# Side-chain changes at the interface of a nanobody and a mycobacterial DUF222 protein

The target is a DUF222 domain-containing protein from Mycolicibacterium, possibly represented here by a single domain.

Target sequence: MTSECDVAWELVECVRARLTIAELNNTYVNLGIGEFDAVIQAAMTVVERERLSVPDSLADMLHDWRLAHHPDGAAADRLTRQIAQCRLSSDFTMR

Starting nanobody, numbered sequentially rather than by an antibody scheme: QVQLVESGGGLVQSGDSLRLSCTASGRIFSNSLLGWYRQAPGKRRELVADISPSGNTDYADSVKGRFTISRDNTKDTVYLQMNSLKPEDTAVYYCNAIDTYTYEEYWGKGTQVTVSS

The predicted pose of the binder on its target:
Amino acid sequence: MTSECDVAWELVECVRARLTIAELNNTYVNLGIGEFDAVIQAAMTVVERERLSVPDSLADMLHDWRLAHHPDGAAADRLTRQIAQCRLSSDFTMR
Amino acid sequence: QVQLVESGGGLVQSGDSLRLSCTASGRIFSNSLLGWYRQAPGKRRELVADISPSGNTDYADSVKGRFTISRDNTKDTVYLQMNSLKPEDTAVYYCNAIDTYTYEEYWGKGTQVTVSS
């Protein structure tokens, strides 16, 4: 069972080098106050913007998190696309 | 194994319409996020439109009002109706399917759309 906190911290490790100063400050404030959903969604925007790839194990954790916390709706659709397309094996990230 | 087959591309003139189709083989399409992407030479692949399993649609700003995405789950087919085509719509168009529960992603091989002035 995947903890939202664990997902947030692992994802931040993947995107840290690409965060702007403002994004870094907001991310660590939100981590500190336990706003992990906000951290994950903001980090996924950075993953998409920078065309980053994440390890398949983290992508699997993100998908489990998405199913548990965003099972349907517009956020679920956006996150489904973002998570599928950030896998190391995805053709999208190689473009 | 899922395979996506696009059809309907071609050479048309500015102002014309085209309808693209994409048919899946082998798997149930109904729980997938379906999308059309395009890639012009020297540009990154971009989302044109997607449609959720529940029928919610989203469009790139550049195509809103001109393009319509739709799905027919009984035929495992997603469509893109492209009206009022412009030369800037010239690209290879790719069909995409993402299973919303497994996140397995599938791409078609693409179909060329060329719009001359």
């Amino acid at each position: 069972m995947t903890s939202e906190c664990d997902v947030a911290w692992e994802l931040v490790e993947c995107v840290r080098a690409r965060l702007t100063i403002a994004e870094l400050n907001n991310t660590y404030v939100n981590l500190g106050i336990g706003e992990f959903d906000a951290v994950i969604q903001a980090a996924m925007t950075v993953v998409e913007r920078e065309r980053l790839s994440v390890p398949d194990s983290l992508a699997d954790m993100l998908h489990d998190w998405r199913l548990a916390h965003h099972p349907d709706g517009a956020a679920a659709d956006r996150l489904t696309r973002q998570i599928a397309q950030c896998r190391l094996s995805s053709d999208f990230t190689m473009r | 194994q899922v395979q996506l087959v696009e059809s309907g591309g071609g050479l048309v003139q500015s102002g014309d319409s085209l309808r693209l189709s994409c048919t899946a083989s082998g798997r149930i399409f109904s729980n997938s996020l379906l999308g059309w992407y395009r890639q012009a030479p020297g540009k990154r692949r971009e989302l044109v439109a997607d449609i959720s399993p529940s029928g919610n649609t989203d469009y790139a700003d550049s195509v809103k009002g001109r393009f319509t995405i739709s799905r027919d789950n009984t035929k495992d087919t997603v469509y893109l109706q492209m009206n009022s085509l412009k030369p800037e719509d010239t690209a290879v168009y790719y069909c995409n399917a993402i299973d919303t529960y497994t996140y397995e992603e599938y791409w078609g091989k693409g179909t060329q759309v060329t719009v001359s002035s």

Nothing here is measured; all structures and binding effects are computational predictions.

## The target helix from Asp77 to Ala84

The first candidate changes isoleucine 98 to valine in the binder's CDR3 and, compared with the parent sequence, is predicted to reduce affinity. Ile98 rests against the target's Arg81 and Ala84, whereas the valine variant cannot be placed reliably on the target. Valine is shorter by one carbon, so the full reach of isoleucine may matter here.

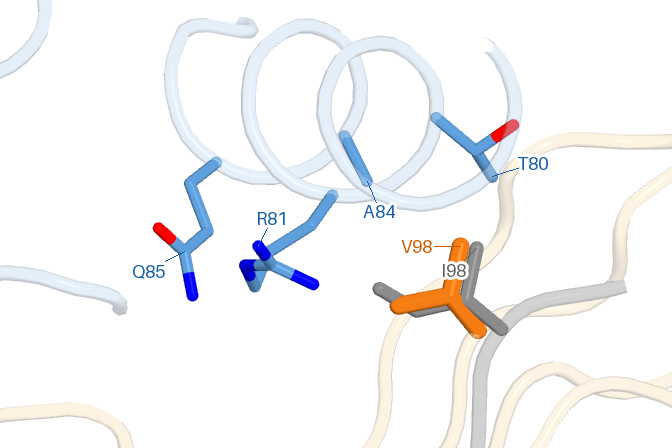
Isoleucine 98 to valine near the target's Thr80, Arg81, Ala84 and Gln85, with the old side chain in gray, the new in orange and target residues in blue. These views use one predicted model apiece and draw its polar contacts as dashes; the discussion ignores those that don't recur across predictions.

With serine 52 changed to asparagine in CDR2, the predicted grip on the target is tighter than before. Ser52 only grazes the target's Asp77, while Asn52 lies against it and forms a hydrogen bond. The longer side chain probably brings an amide donor within reach of the carboxylate. This change enters the parent sequence.

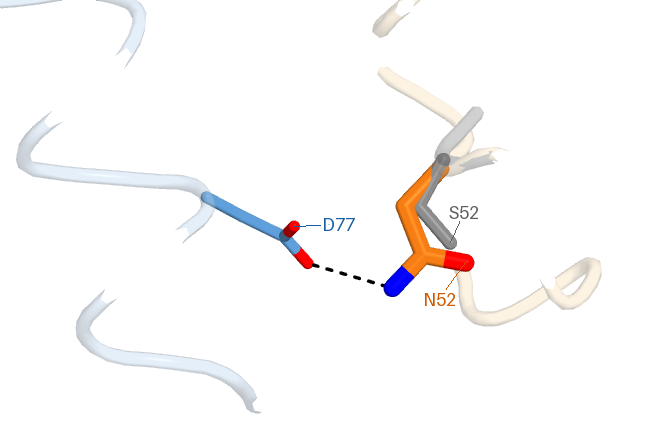
Serine 52 to asparagine beside the target's Asp77.

If the change of leucine 33 to proline were made in CDR1, binding would be expected to suffer severely. Leu33 sits against the target's Asp77, Thr80 and Arg81, and without it no dependable binding arrangement emerges. Proline lacks leucine's projecting hydrocarbon branch and also constrains the backbone, either of which could contribute.

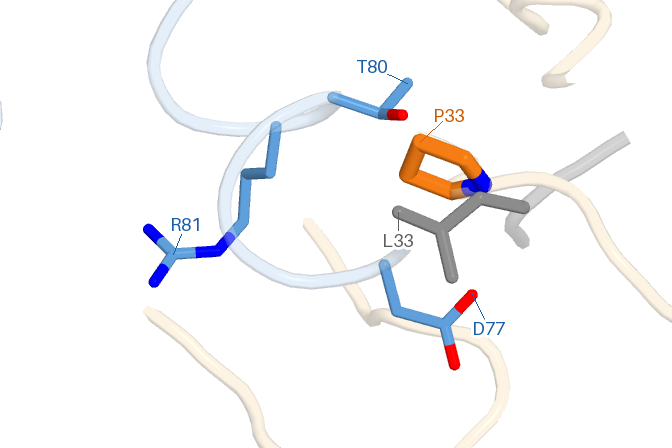
Leucine 33 to proline with the target's Asp77, Thr80 and Arg81.

Predicted affinity after the change of asparagine 52 to isoleucine is greatly reduced. The variant has no well-defined position on the target, and its side chain cannot supply the hydrogen bond that Asn52 makes to the target's Asp77. A nonpolar group is likely a poor neighbor for this carboxylate, so asparagine stays.

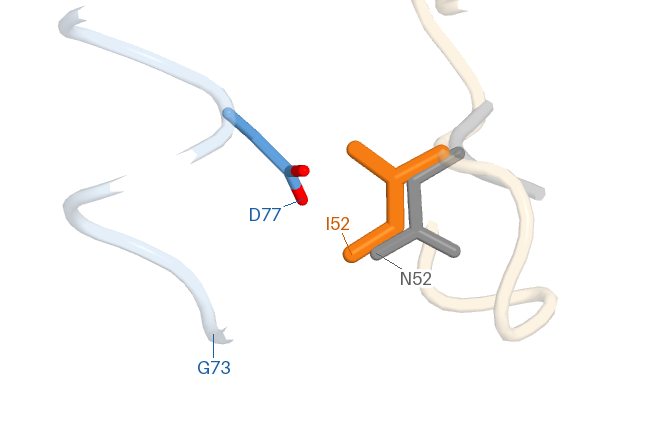
Asparagine 52 to isoleucine, overlaid on the parent's pose, with the target's Gly73 and Asp77.

## CDR3 beside the target's His63 and Arg66

With threonine 102 to tyrosine introduced, the computed affinity falls. The binder's Thr102 merely brushes the target's His63, and Tyr102 makes no consistent contact with the target. The ring adds bulk without finding a partner, although the loss of so marginal a contact does not readily explain the decline.

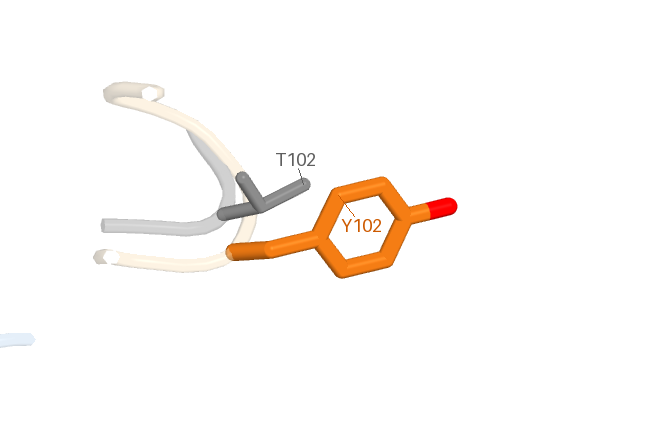
Threonine 102 to tyrosine, with no target residue near enough to be drawn.

On changing threonine 100 to valine, affinity is expected to increase. Both binder residues make a backbone hydrogen bond to the target's Arg66, so the contacts do not account for the gain. Valine keeps threonine's branched shape but has a methyl in place of the hydroxyl, which might be easier to shield from water. Val100 joins Asn52 in the parent sequence.

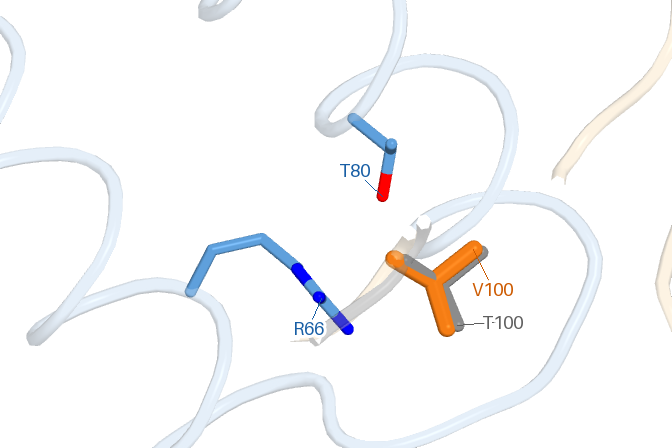
Threonine 100 to valine near the target's Arg66 and Thr80.

Changing threonine 102 to asparagine is predicted to leave affinity about level with that of the parent sequence. Like threonine, Asn102 has only a glancing contact with the target's His63. This peripheral binder position appears to accept either small polar residue, and threonine is retained.

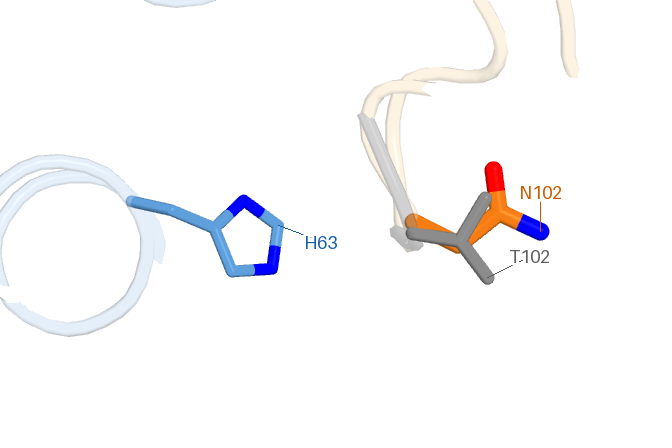
Threonine 102 to asparagine beside the target's His63.

## CDR1 and CDR3 around the target's Thr80

The candidate that changes leucine 33 to glycine has a far looser predicted grip than before. In the current parent sequence, Leu33 covers the target's Asp77 and Thr80; with glycine, the binder's placement becomes uncertain. Removing the side chain presumably leaves this part of the helix unsupported.

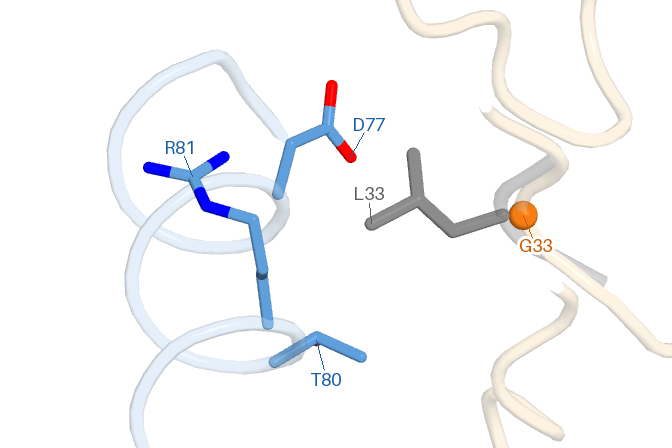
Leucine 33 to glycine, overlaid on the parent's pose, with the target's Asp77, Thr80 and Arg81.

Were the change of leucine 33 to tyrosine made instead, predicted binding would be badly compromised. No convincing complex replaces the one in which Leu33 meets the target's Asp77 and Thr80. Since both smaller and larger residues fare poorly, the position seems to depend on a particular fit.

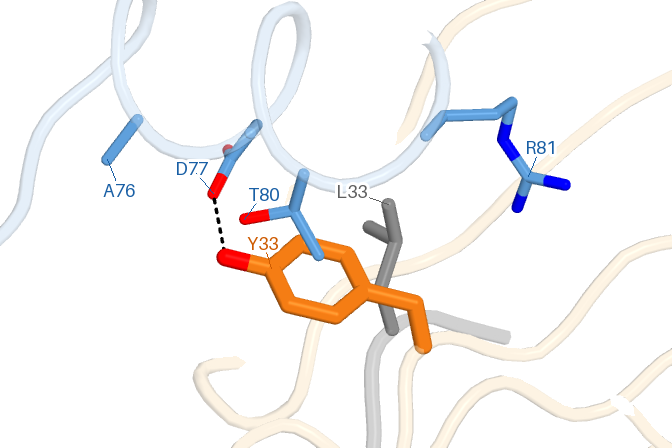
Leucine 33 to tyrosine with the target's Ala76, Asp77, Thr80 and Arg81.

After the change of isoleucine 98 to methionine, modelled affinity is much lower. Ile98 now nestles against the target's Thr80, Arg81 and Ala84, but the methionine variant finds no trustworthy orientation. Methionine is hydrophobic and of similar volume, yet flexible and unbranched. Together with the valine result, this suggests that both length and branching matter.

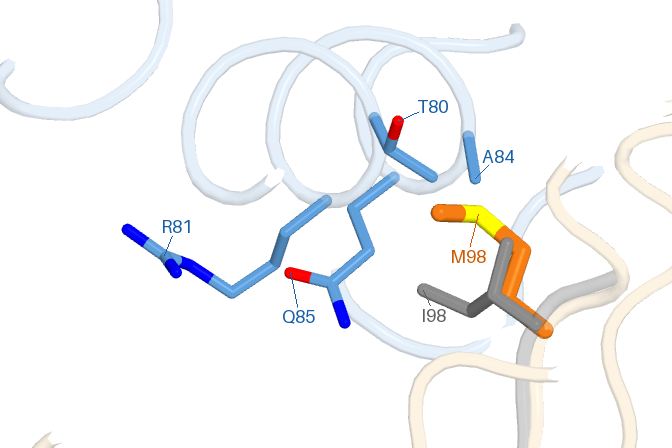
Isoleucine 98 to methionine, overlaid on the parent's pose, with the target's Thr80, Arg81, Ala84 and Gln85.

With leucine 33 to tryptophan introduced, predicted affinity drops steeply. Leucine's contacts with the target's Asp77 and Thr80 again give way to an unresolved binding mode. The broad, rigid indole is probably too large for the space, so hydrophobic character alone seems insufficient.

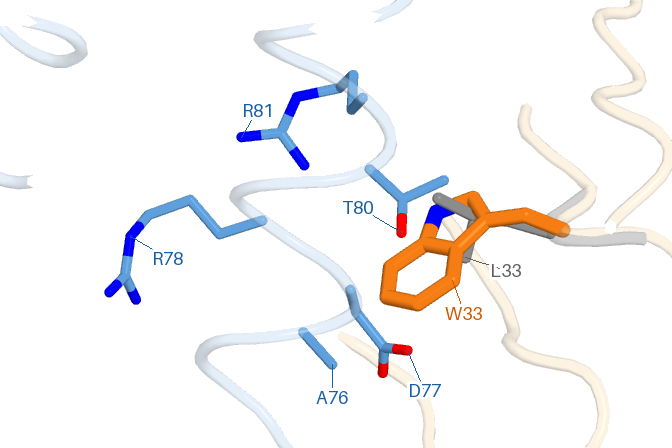
Leucine 33 to tryptophan, overlaid on the parent's pose, with the target's Ala76, Asp77, Arg78, Thr80 and Arg81.

## The target's Gln85, Arg87 and adjoining helical face

When the change is asparagine 96 to glutamate, at the base of CDR3, affinity is expected to decrease. Asn96 scarcely reaches the target's Gln85, and Glu96 forms a hydrogen bond with it. However, the binder's Glu105 loses its own bond to Gln85. The new interaction thus appears to displace an existing one, perhaps at the further cost of bringing negative charges together.

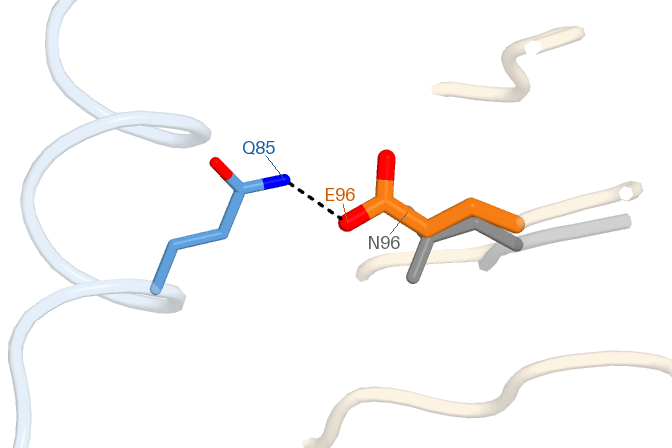
Asparagine 96 to glutamate beside the target's Gln85.

Changing tyrosine 103 to asparagine in CDR3 is predicted to enhance affinity greatly over the parent sequence. Tyr103 leans on the target's His63 and makes a backbone hydrogen bond to Arg87. Asn103 keeps contact with His63, also rests on Ala84, and hydrogen-bonds to both Arg87 and the backbone of the target's Thr80. A compact amide, able to donate and accept hydrogen bonds, seems to suit this site better than a ring. The change is carried forward.

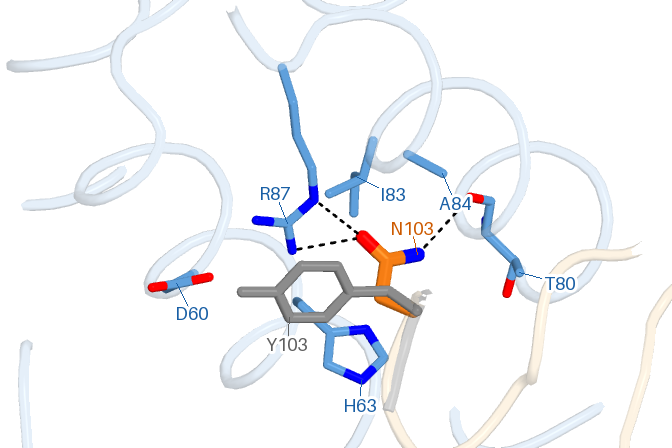
Tyrosine 103 to asparagine among the target's Asp60, His63, Thr80, Ile83, Ala84 and Arg87.

The modelled grip of the candidate changing isoleucine 98 to asparagine is much looser than before. Where Ile98 fits closely against the target's Thr80, Arg81 and Ala84, Asn98 only skims Thr80 and Ala84. Elsewhere, the binder's Arg45 loses a backbone hydrogen bond to the target's Arg51. A short polar side chain apparently reproduces neither isoleucine's shape nor its nonpolar surface.

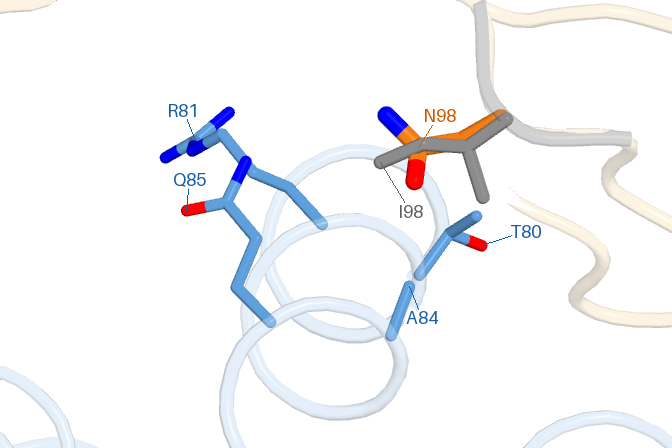
Isoleucine 98 to asparagine with the target's Thr80, Arg81, Ala84 and Gln85.

If asparagine 103 were changed to arginine, binding would be expected to weaken markedly. Arg103 still touches the target's His63 and Ala84 and extends to Ala59 and Asp60, hydrogen-bonding to the backbone of the former and forming a salt bridge with the latter. It gives up asparagine's bonds to the target's Thr80 and Arg87, however, and brings positive charge close to Arg87. The binder's Val100 gains contact with Thr80, while its Tyr37 ceases to press against Gln85. Repulsion and lost hydrogen bonds plausibly outweigh the salt bridge, and asparagine remains.

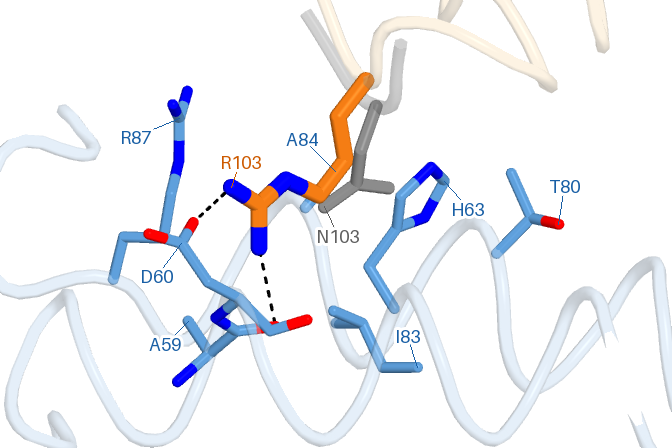
Asparagine 103 to arginine among the target's Ala59, Asp60, His63, Thr80, Ile83, Ala84 and Arg87.

Computed affinity after the change of leucine 33 to asparagine is sharply reduced. Leucine's seat on the target's Asp77 and Thr80 is no longer defined, as the variant yields no credible docking arrangement. Asparagine branches much as leucine does but is smaller and polar, which suggests that the site needs nonpolar bulk as well as shape.

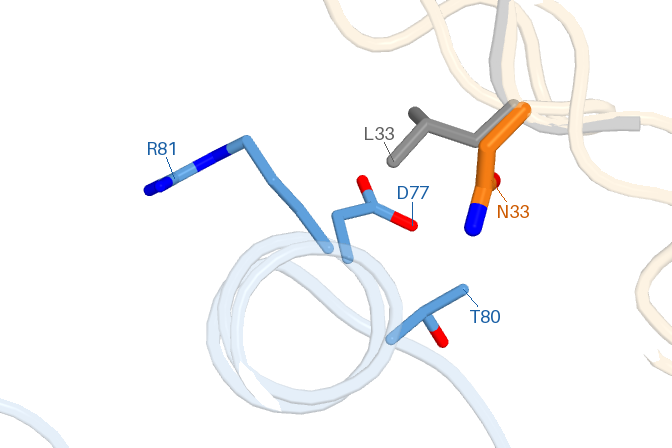
Leucine 33 to asparagine, overlaid on the parent's pose, with the target's Asp77, Thr80 and Arg81.

## The interface as a whole

The best design combines serine 52 to asparagine, threonine 100 to valine and tyrosine 103 to asparagine. It is predicted to bind far better than the starting nanobody, and its interface is modelled with confidence.

Final sequence: QVQLVESGGGLVQSGDSLRLSCTASGRIFSNSLLGWYRQAPGKRRELVADINPSGNTDYADSVKGRFTISRDNTKDTVYLQMNSLKPEDTAVYYCNAIDVYTNEEYWGKGTQVTVSS

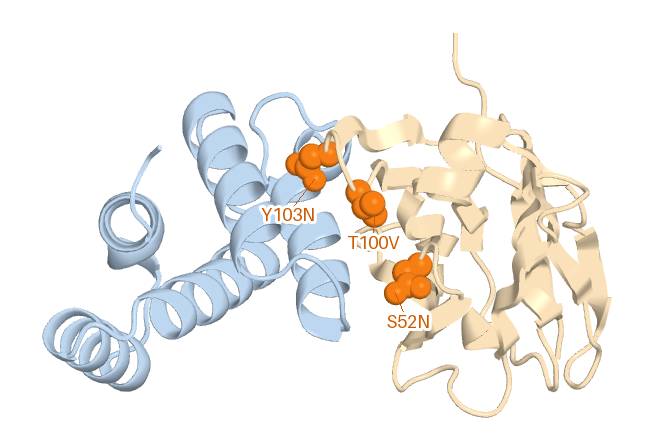
The final complex, with the target in pale blue, the binder in pale orange and the side chains that differ from the start as orange spheres.

The predictions favor a binder that meets the target helix from Asp77 to Ala84 with closely fitted aliphatic side chains, Leu33 and Ile98, flanked by compact amides. Of these amides, Asn52 engages the target's Asp77, and Asn103 links the target's Thr80 backbone and Arg87. Valine is preferred to threonine at binder position 100, while position 102 accepts threonine or asparagine.

The binder's Val100 and Tyr101 make backbone hydrogen bonds to the target's Arg66 and His63, respectively, and its Glu105 bonds to Gln85 and Ser90. In the framework, Tyr37 meets the target's Gln85 and Phe92, Leu47 meets Arg81, and Trp107 meets Phe92, although neither these positions nor 101 and 105 are varied here.

The predictions disfavor every replacement tried for Leu33 or Ile98, a nonpolar isoleucine at 52, and tyrosine at 102 or 103. They also argue against a glutamate at 96 competing for the target's Gln85, and against a long, positive side chain at 103 beside the target's Arg87.